Biochemist: The target is a polymerase nucleotidyl transferase domain-containing protein from the Microgenomates group, possibly just one domain of it. The binder is a nanobody, numbered sequentially along its chain.

Target: MIVNPFEPELIDKMSQVLKKNDVVYAGIFGSYAKNMQKNESDIDLLIEFNPHKRKTLFDMEDIQYELQNIFNKKVDLVTKNSLNKYIKNEIENSVKVIYG

Starting nanobody: EVQLVESGGGLVQPGGSLRLSCAASGRTFSRLNMGWFRQAPGQEREFVALIAGGDDGTDYSDSAKGRFTISRDNAKNTVYLQMNSLKPEDTGVYFCAASQHGGEIKRYWGQGTQVTVSS

The predicted pose of the binder on its target:
């Protein structure tokens, strides 16, 4: 089943998880941002952590786990500093900002 | 599906060294993200060190950097934490952690090994 990640209740739940984990920017990109999602589509989330907080691979996994429970779908987290230059512009032009 | 058994803890004087071991059971050890956390009584479990699956990239907490070294022996399915220049504030129960890579996210924990740094 296709989920609507922009539903206000889901936005609130997602924002609570992200903010408690020191995320200062978040946006949805990919098929869900372009309204091209299919039943099997992953939710692609672009995030940025507070640069004054130490975050590790384990923190990314914890956030991803909580969000997947909220959406009952696979969520792919990408940080802004992990984007290569060839796709960065397209992602940033299509992203639907949640906050930040 | 993955079991972790820590060993190597004990009582040591300030300035001393200990080497912790975490033996992992199960398949795909080399793909696991492995790490160490520690917990003093009444406090939250805090990150110490990790070694990433695949490329063996490492990361350390500020308190561990320069004093602790994490390493991995894939032939023995074991991750190590070499702890040098130990301080009383390093006292706590050290837990091995592993994360499954390439599938559903799942975190595994060992039962912990006690490290006490005291004169």
């Amino acid at each position: 089943m296709i989920v609507n990640p922009f539903e206000p209740e889901l936005i609130d739940k997602m924002s609570q998880v992200l903010k408690k984990n020191d995320v200062v920017y978040a946006g949805i990109f990919g098929s869900y941002a372009k309204n091209m999602q299919k039943n099997e589509s992953d939710i692609d989330l672009l995030i940025e952590f507070n640069p004054h907080k130490r975050k590790t691979l384990f923190d990314m996994e914890d956030i991803q786990y909580e969000l997947q429970n909220i959406f009952n779908k696979k969520v792919d987290l990408v940080t802004k500093n992990s984007l290569n230059k060839y796709i960065k512009n397209e992602i940033e032009n299509s992203v639907k900002v949640i906050y930040g | 599906e993955v079991q972790l058994v820590e060993s190597g803890g004990g009582l040591v004087q300030p300035g001393g060294s200990l080497r912790l071991s975490c033996a992992a059971s199960g398949r795909t050890f080399s793909r696991l993200n492995m790490g160490w956390f520690r917990q003093a009584p009444g406090q939250e479990r805090e990150f110490v060190a990790l070694i990433a699956g695949g490329d063996d990239g490492t990361d350390y907490s500020d308190s561990a950097k320069g004093r602790f070294t994490i390493s991995r022996d894939n032939a023995k399915n074991t991750v190590y934490l070499q702890m040098n220049s130990l301080k009383p504030e390093d006292t706590g129960v050290y837990f091995c952690a592993a994360s499954q890579h390439g599938g559903e996210i799942k975190r595994y924990w060992g039962q912990g090994t006690q490290v006490t740094v005291s004169s």

Where is the site?

Structural biologist: On a helical stretch of the target, from L57 to Q68, and the loops at either end. Every structure and every change in binding here is computed, not measured. Each mutant is compared with the incumbent, the best design so far.

Biochemist: Take A97->S + S99->T + I105->V, in the binder's CDR3. A97 grazes target F58, S99 hydrogen-bonds to target E61, and I105 rests against target Q64. This mutant is predicted to impair recognition. True?

Structural biologist: True, predicted recognition is impaired, and no reliable pose emerges. Valine may be too short to reach target Q64, but the three edits can't be separated.

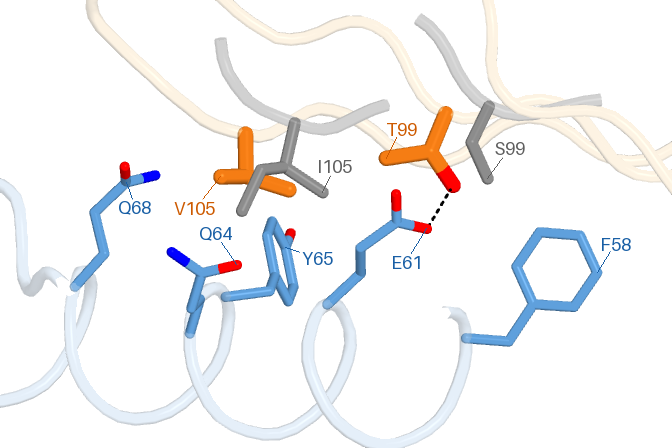
Binder edits I105->V + S99->T near target F58, E61 and Q64, with old side chains gray, new ones orange and target residues blue. Dashes in these pictures mark polar contacts in a single prediction; the text counts only contacts that most of the models share.

Biochemist: Tell me if G35->I + S99->W + R107->S compromises predicted binding. G35, in CDR1, skims target F58, and S99 bonds to target E61. R107, in CDR3, lies against target F58, hydrogen-bonds to its backbone and forms salt bridges with target E61 and D62.

Structural biologist: Yes, predicted binding is badly compromised, with no dependable pose. Serine has neither arginine's reach nor its charge, and the two bulkier residues may crowd the helix.

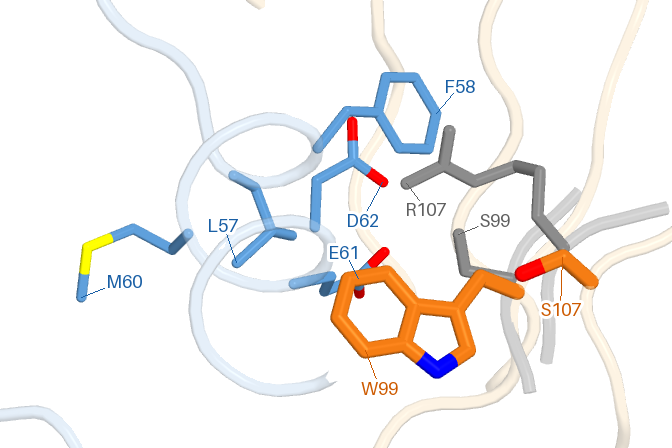
S99->W + R107->S overlaid on the incumbent's pose, near target F58, E61 and D62.

Biochemist: N33, in CDR1, touches target L57 and hydrogen-bonds to target E61. L50, in CDR2, contacts target T56 and F58, and I105 meets target Q64. Does N33->S + L50->I + I105->A help or hurt?

Structural biologist: It hurts in the prediction, and the placement is uncertain. Two side chains shrink and one branches differently, which could loosen the fit.

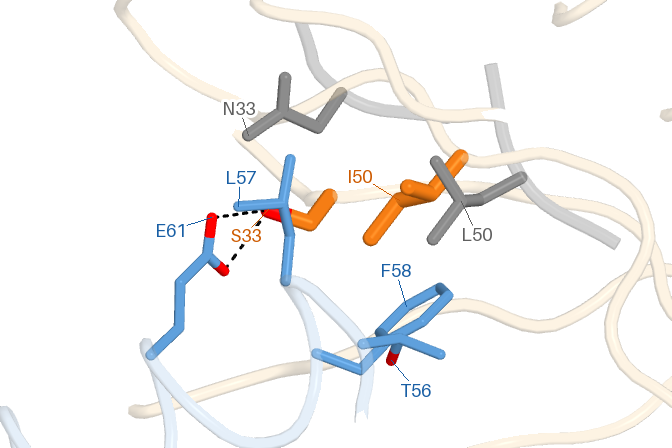
L50->I + N33->S beside target T56, L57, F58 and E61.

Biochemist: Is A52->T + D56->S + I105->V predicted to bind more tightly than the incumbent? In CDR2, A52 brushes target L57 and D56 has no lasting contact. I105 sits against target Q64.

Structural biologist: No, it is predicted to bind far less tightly, without a credible pose. Only I105->V alters a substantial contact, making it a suspect, though an unproven one.

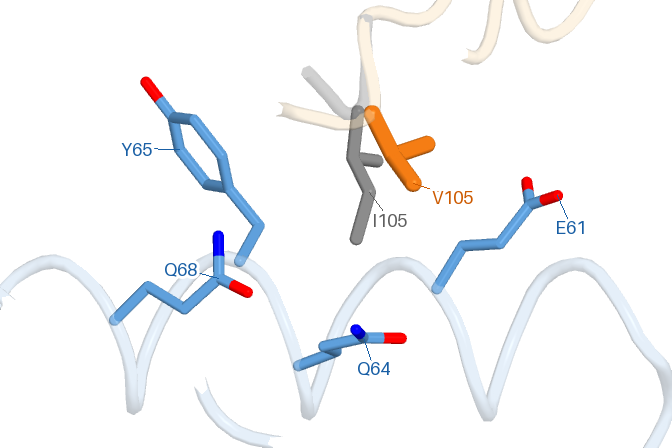
I105->V overlaid on the incumbent's pose, near target Q64, Y65 and Q68.

Biochemist: Binder D59, in CDR2, forms a salt bridge with target R54, while S99 and R107 both hold target E61. With D59->W + S99->L + R107->M, is computed binding tighter or looser?

Structural biologist: Much looser, as modelled, and the mutant finds no convincing position. Three polar partners of charged target residues become hydrophobic, probably leaving those charges unsatisfied.

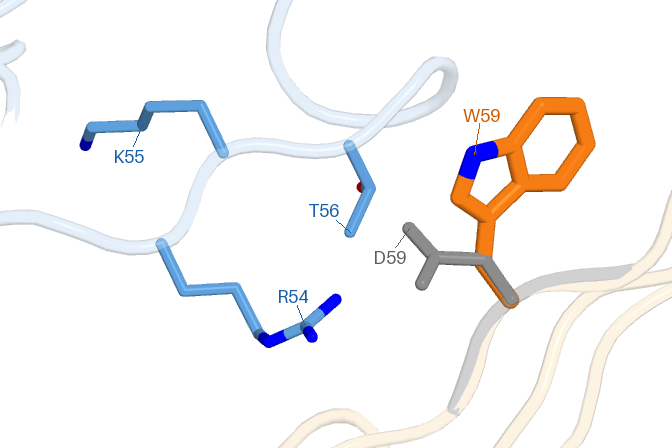
Binder D59->W overlaid on the incumbent's pose, near target R54, K55 and T56.

Biochemist: Would L50->F + I105->V + R107->N be expected to bind weaker or stronger? L50 touches target T56 and F58, I105 target Q64, and R107 target F58, E61 and D62.

Structural biologist: Far weaker, the prediction says, with the pose unresolved. Asparagine is polar but cannot form salt bridges, and phenylalanine may overfill the space beside target F58.

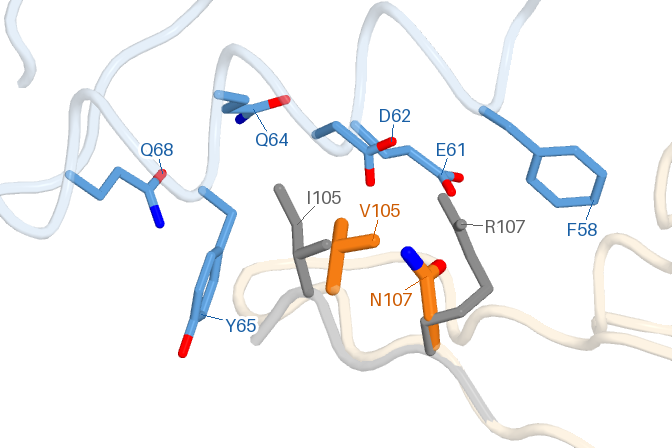
I105->V + R107->N overlaid on the incumbent's pose, near target F58, E61, D62 and Q64.

Biochemist: Q100 and E104, in CDR3, make no steady contact with the target. Q100->H + E104->D would impair predicted recognition. True?

Structural biologist: Not true; predicted recognition stays about level. H100 only brushes target E61 and D104 has no partner, so little changes at the interface. The starting design remains the incumbent.

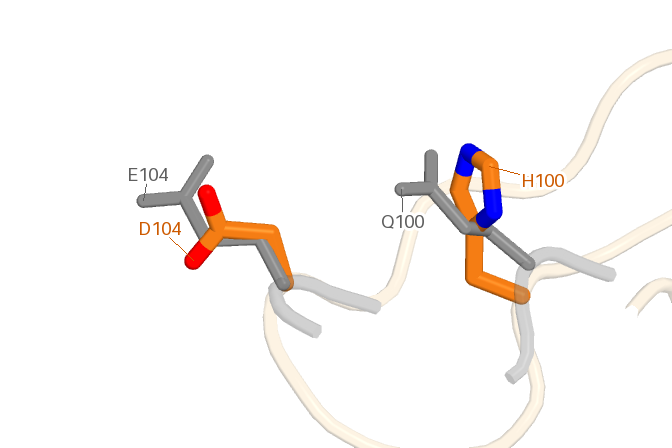
Q100->H + E104->D, with no target residue close enough to draw.

Biochemist: Tell me if G35->Y + D59->E + R107->I compromises modelled binding. G35 grazes target F58, binder D59 pairs with target R54, and R107 spans target F58, E61 and D62.

Structural biologist: Yes, severely, by the prediction, and no pose is trustworthy. Glutamate keeps the charge at binder position 59, but isoleucine loses it at 107, and tyrosine needs much more room than glycine.

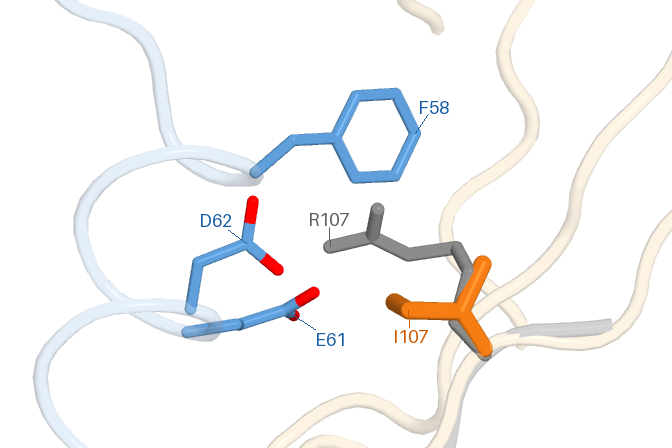
R107->I overlaid on the incumbent's pose, near target F58, E61 and D62.

Biochemist: Does G35->P + A52->S + A97->P help or hurt? G35 and A97 only skim target F58, and A52 skims target L57.

Structural biologist: It hurts greatly in the model, which cannot place it reliably. Such light contacts don't explain that. Proline restricts the backbone and lacks an amide hydrogen, so it may disturb the nanobody's strands.

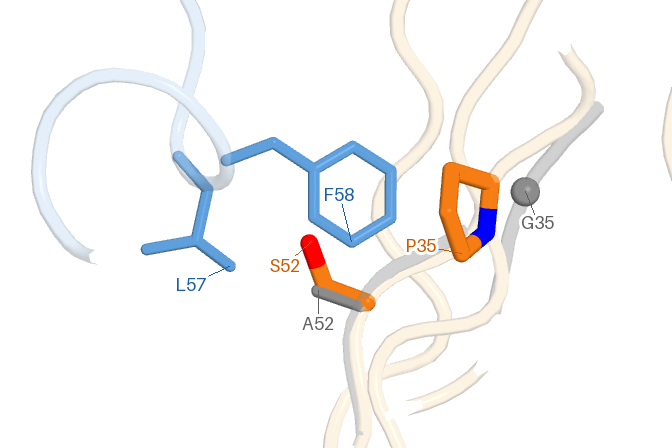
G35->P + A52->S overlaid on the incumbent's pose, near target L57 and F58.

Biochemist: Is A52->T + S99->T + E104->P predicted to bind more tightly than the incumbent? A52 grazes target L57, S99 bonds to target E61, and E104 has no regular partner.

Structural biologist: Yes, it is predicted to bind more tightly and becomes the incumbent. T52 still grazes target L57, and P104 brushes target Q68. T99 and binder H101 both hydrogen-bond to target E61 and press against it, and the I105 backbone bonds to target Q68. Proline may favor a useful loop shape. Both threonines also appear in losing mutants, so company evidently matters.

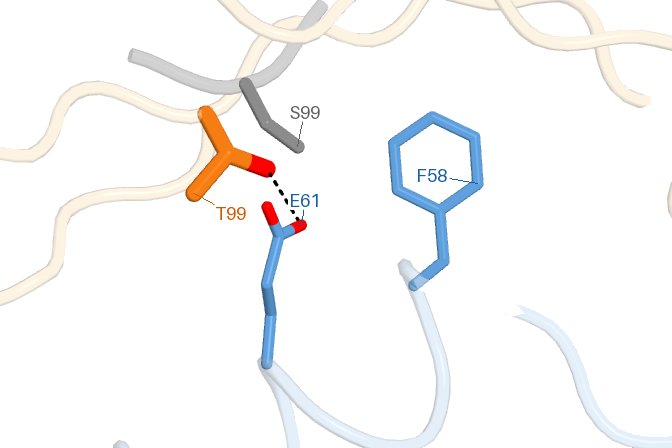
S99->T beside target F58 and E61.

Biochemist: Now T99 holds target E61, P104 brushes target Q68, and R107 still spans target F58, E61 and D62. With T99->I + P104->R + R107->Y, is predicted binding tighter or looser?

Structural biologist: Far looser in the prediction, with no settled pose. Isoleucine lacks threonine's hydroxyl and tyrosine lacks arginine's charge, so target E61 probably loses two partners.

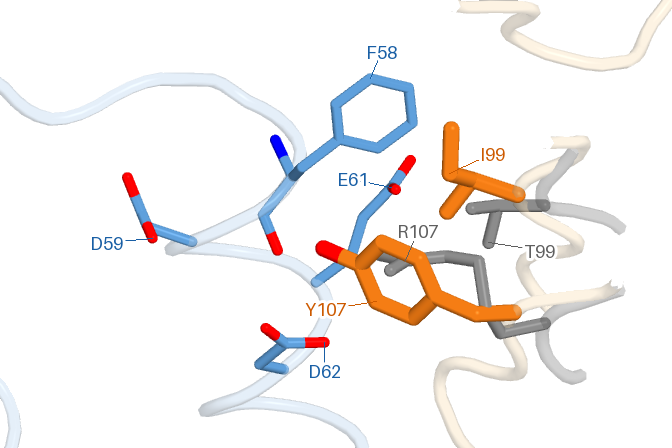
R107->Y + T99->I overlaid on the incumbent's pose, near target F58, E61 and D62.

Biochemist: Would G102->D + P104->R be expected to bind weaker or stronger? G102, in CDR3, makes no consistent contact, and P104 brushes target Q68.

Structural biologist: Stronger, most likely, and the prediction makes it the incumbent. D102 stays free, while R104 lies against target Q68 and hydrogen-bonds to target N72. Its length plausibly extends the interface. That also suggests P104->R isn't the previous mutant's main problem.

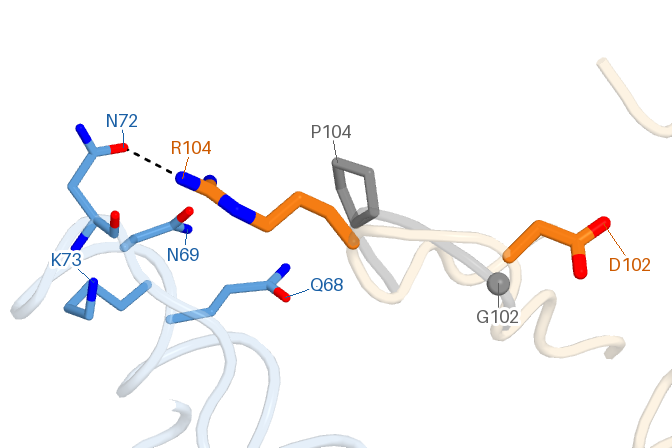
P104->R + G102->D near target Q68, N69, N72 and K73.

Biochemist: G57, in CDR2, and G103, in CDR3, have no steady partners. I105 contacts target Q64 and, through its backbone, Q68. G57->I + G103->P + I105->V would impair modelled recognition. True?

Structural biologist: True, predicted recognition is greatly impaired and the pose is doubtful. Replacing glycines could strain the loops, and every mutant carrying V105 so far loses, though never with that edit alone.

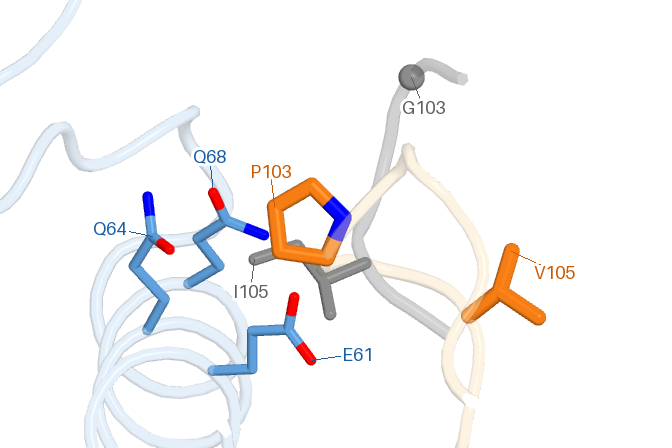
I105->V + G103->P near target E61, Q64 and Q68.

Biochemist: Tell me if Q100->S + G103->W + R104->P compromises computed binding. Q100 and G103 lack steady contacts, and R104 engages target Q68 and N72.

Structural biologist: It doesn't; predicted binding strengthens, and this is the new incumbent. S100 stays free and P104 merely grazes target Q68. But W103 settles against target K73 and K74, and I105 adds contacts with target E61, Y65 and Q68. A broad indole ring suits the hydrocarbon stems of lysines, perhaps outweighing the lost bond to target N72.

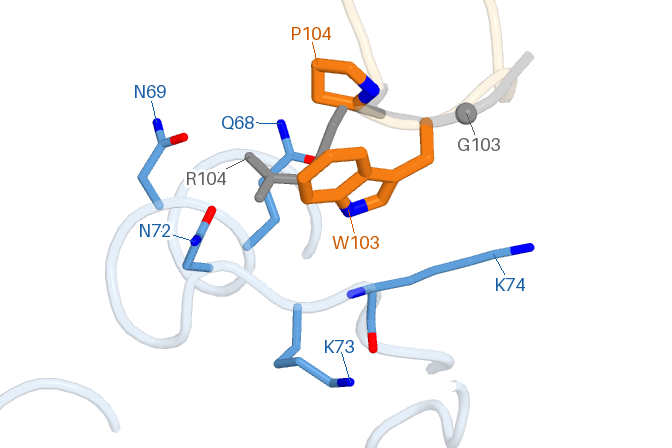
R104->P + G103->W near target Q68, N72, K73 and K74.

Biochemist: Does G53->A + D55->G + I105->L help or hurt? G53 and D55, in CDR2, have no lasting contacts. I105 touches target E61, Q64, Y65 and Q68, with a backbone bond to the last.

Structural biologist: It helps, as computed, and takes over as incumbent. A53 and G55 remain unengaged. L105 keeps the backbone bond and nestles against just Q64 and Y65 of the target, while W103 gains target Q68 and N72. Leucine may let the loop seat better, though the CDR2 edits could contribute indirectly.

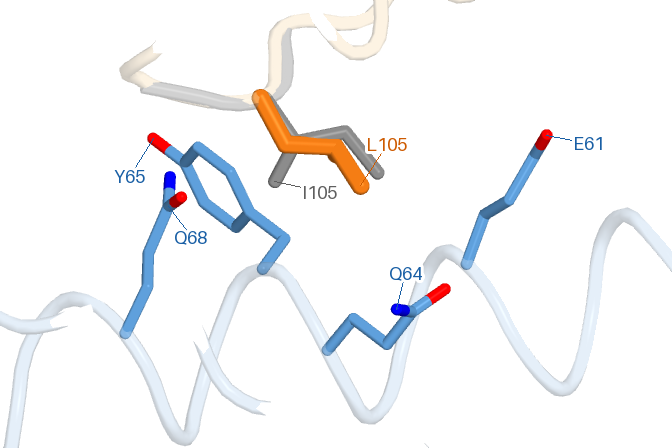
I105->L among target E61, Q64, Y65 and Q68.

Biochemist: Is N33->S + L105->P predicted to bind more tightly than the incumbent? N33 contacts target L57 and E61, and L105 holds target Q64, Y65 and Q68.

Structural biologist: No, far less tightly, as modelled. S33 keeps the bond to target E61 but loses target L57, and P105 retains only target Y65. W103 loses target Q68 and R107 loses target F58, while binder D59 picks up target T56 and L57. Proline cannot donate a backbone hydrogen bond, which may explain the lost link to target Q68 and an apparent shift across the interface.

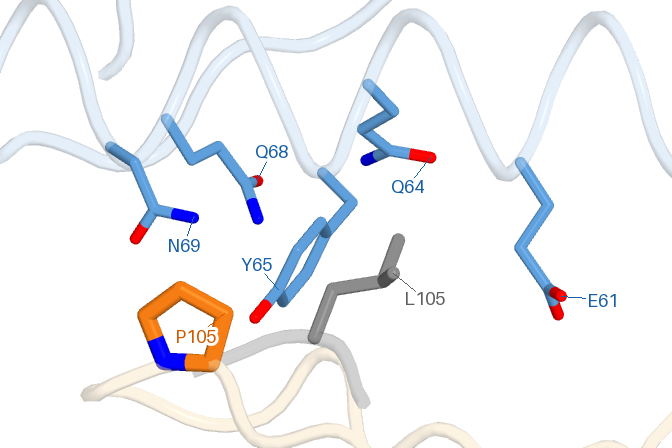
L105->P near target Q64, Y65 and Q68.

Biochemist: H101, in CDR3, hydrogen-bonds to target E61 and rests on it, and R107 spans target F58, E61 and D62. With H101->F + R107->V, is modelled binding tighter or looser?

Structural biologist: Much looser by prediction, with no reliable placement. Phenylalanine keeps a ring but loses histidine's nitrogens, and valine is short and uncharged. Neither can satisfy a carboxylate, the likely trouble.

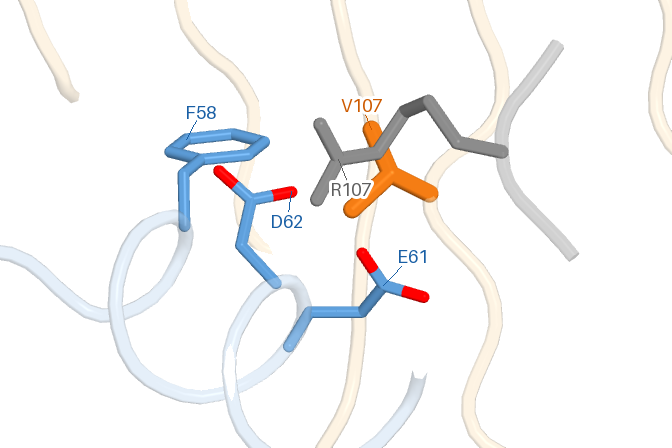
R107->V overlaid on the incumbent's pose, near target F58, E61 and D62.

Biochemist: Would T52->N + D59->E + T99->N be expected to bind weaker or stronger? T52 grazes target L57, binder D59 now just skims target T56, and T99 bonds to and touches target E61.

Structural biologist: Predicted to be far weaker, without a dependable pose. All three stay polar, so size or geometry may matter, but the contacts don't identify a cause.

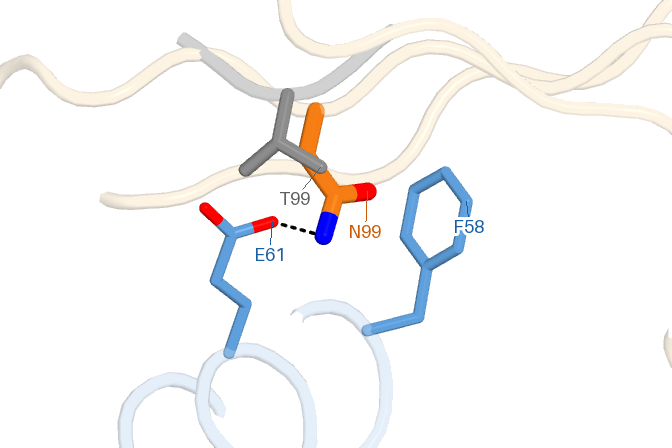
T99->N overlaid on the incumbent's pose, near target F58 and E61.

Biochemist: Which design is best overall?

Structural biologist: The incumbent, with a confidently modelled interface and far better predicted binding than the start. It carries A52->T + G53->A + D55->G + S99->T + Q100->S + G102->D + G103->W + E104->P + I105->L.

Final nanobody: EVQLVESGGGLVQPGGSLRLSCAASGRTFSRLNMGWFRQAPGQEREFVALITAGGDGTDYSDSAKGRFTISRDNAKNTVYLQMNSLKPEDTGVYFCAATSHDWPLKRYWGQGTQVTVSS

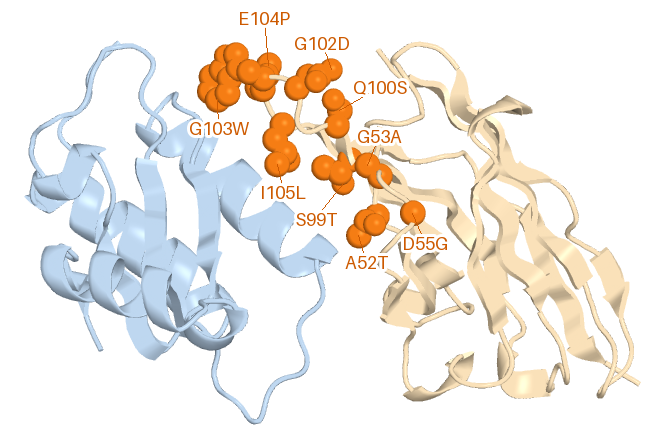
The final complex, target pale blue and binder pale orange, with side chains that differ from the start as orange spheres.

Biochemist: So what does this target want from a binder?

Structural biologist: The predictions favor polar partners around target E61: binder N33, T99, H101 and R107, which also pairs with target D62 and holds target F58. Every mutant replacing R107 fares far worse, although other edits always accompany it. They favor hydrophobic cover for target T56, L57 and F58, shared among binder L50 and the framework's F37 and F47.

Further along, they favor leucine at binder position 105, against target Q64 and Y65 with its backbone bonded to Q68, and tryptophan at 103, lying across target Q68, N72, K73 and K74. Binder position 104 accepts proline or arginine. Binder K65 sits near target R54, a like-charge pairing that no mutant tests.

The predictions argue against hydrophobic replacements for the partners of target E61, shorter residues or proline at binder position 105, and bulk or proline at binder G35, though all that evidence comes from combined edits.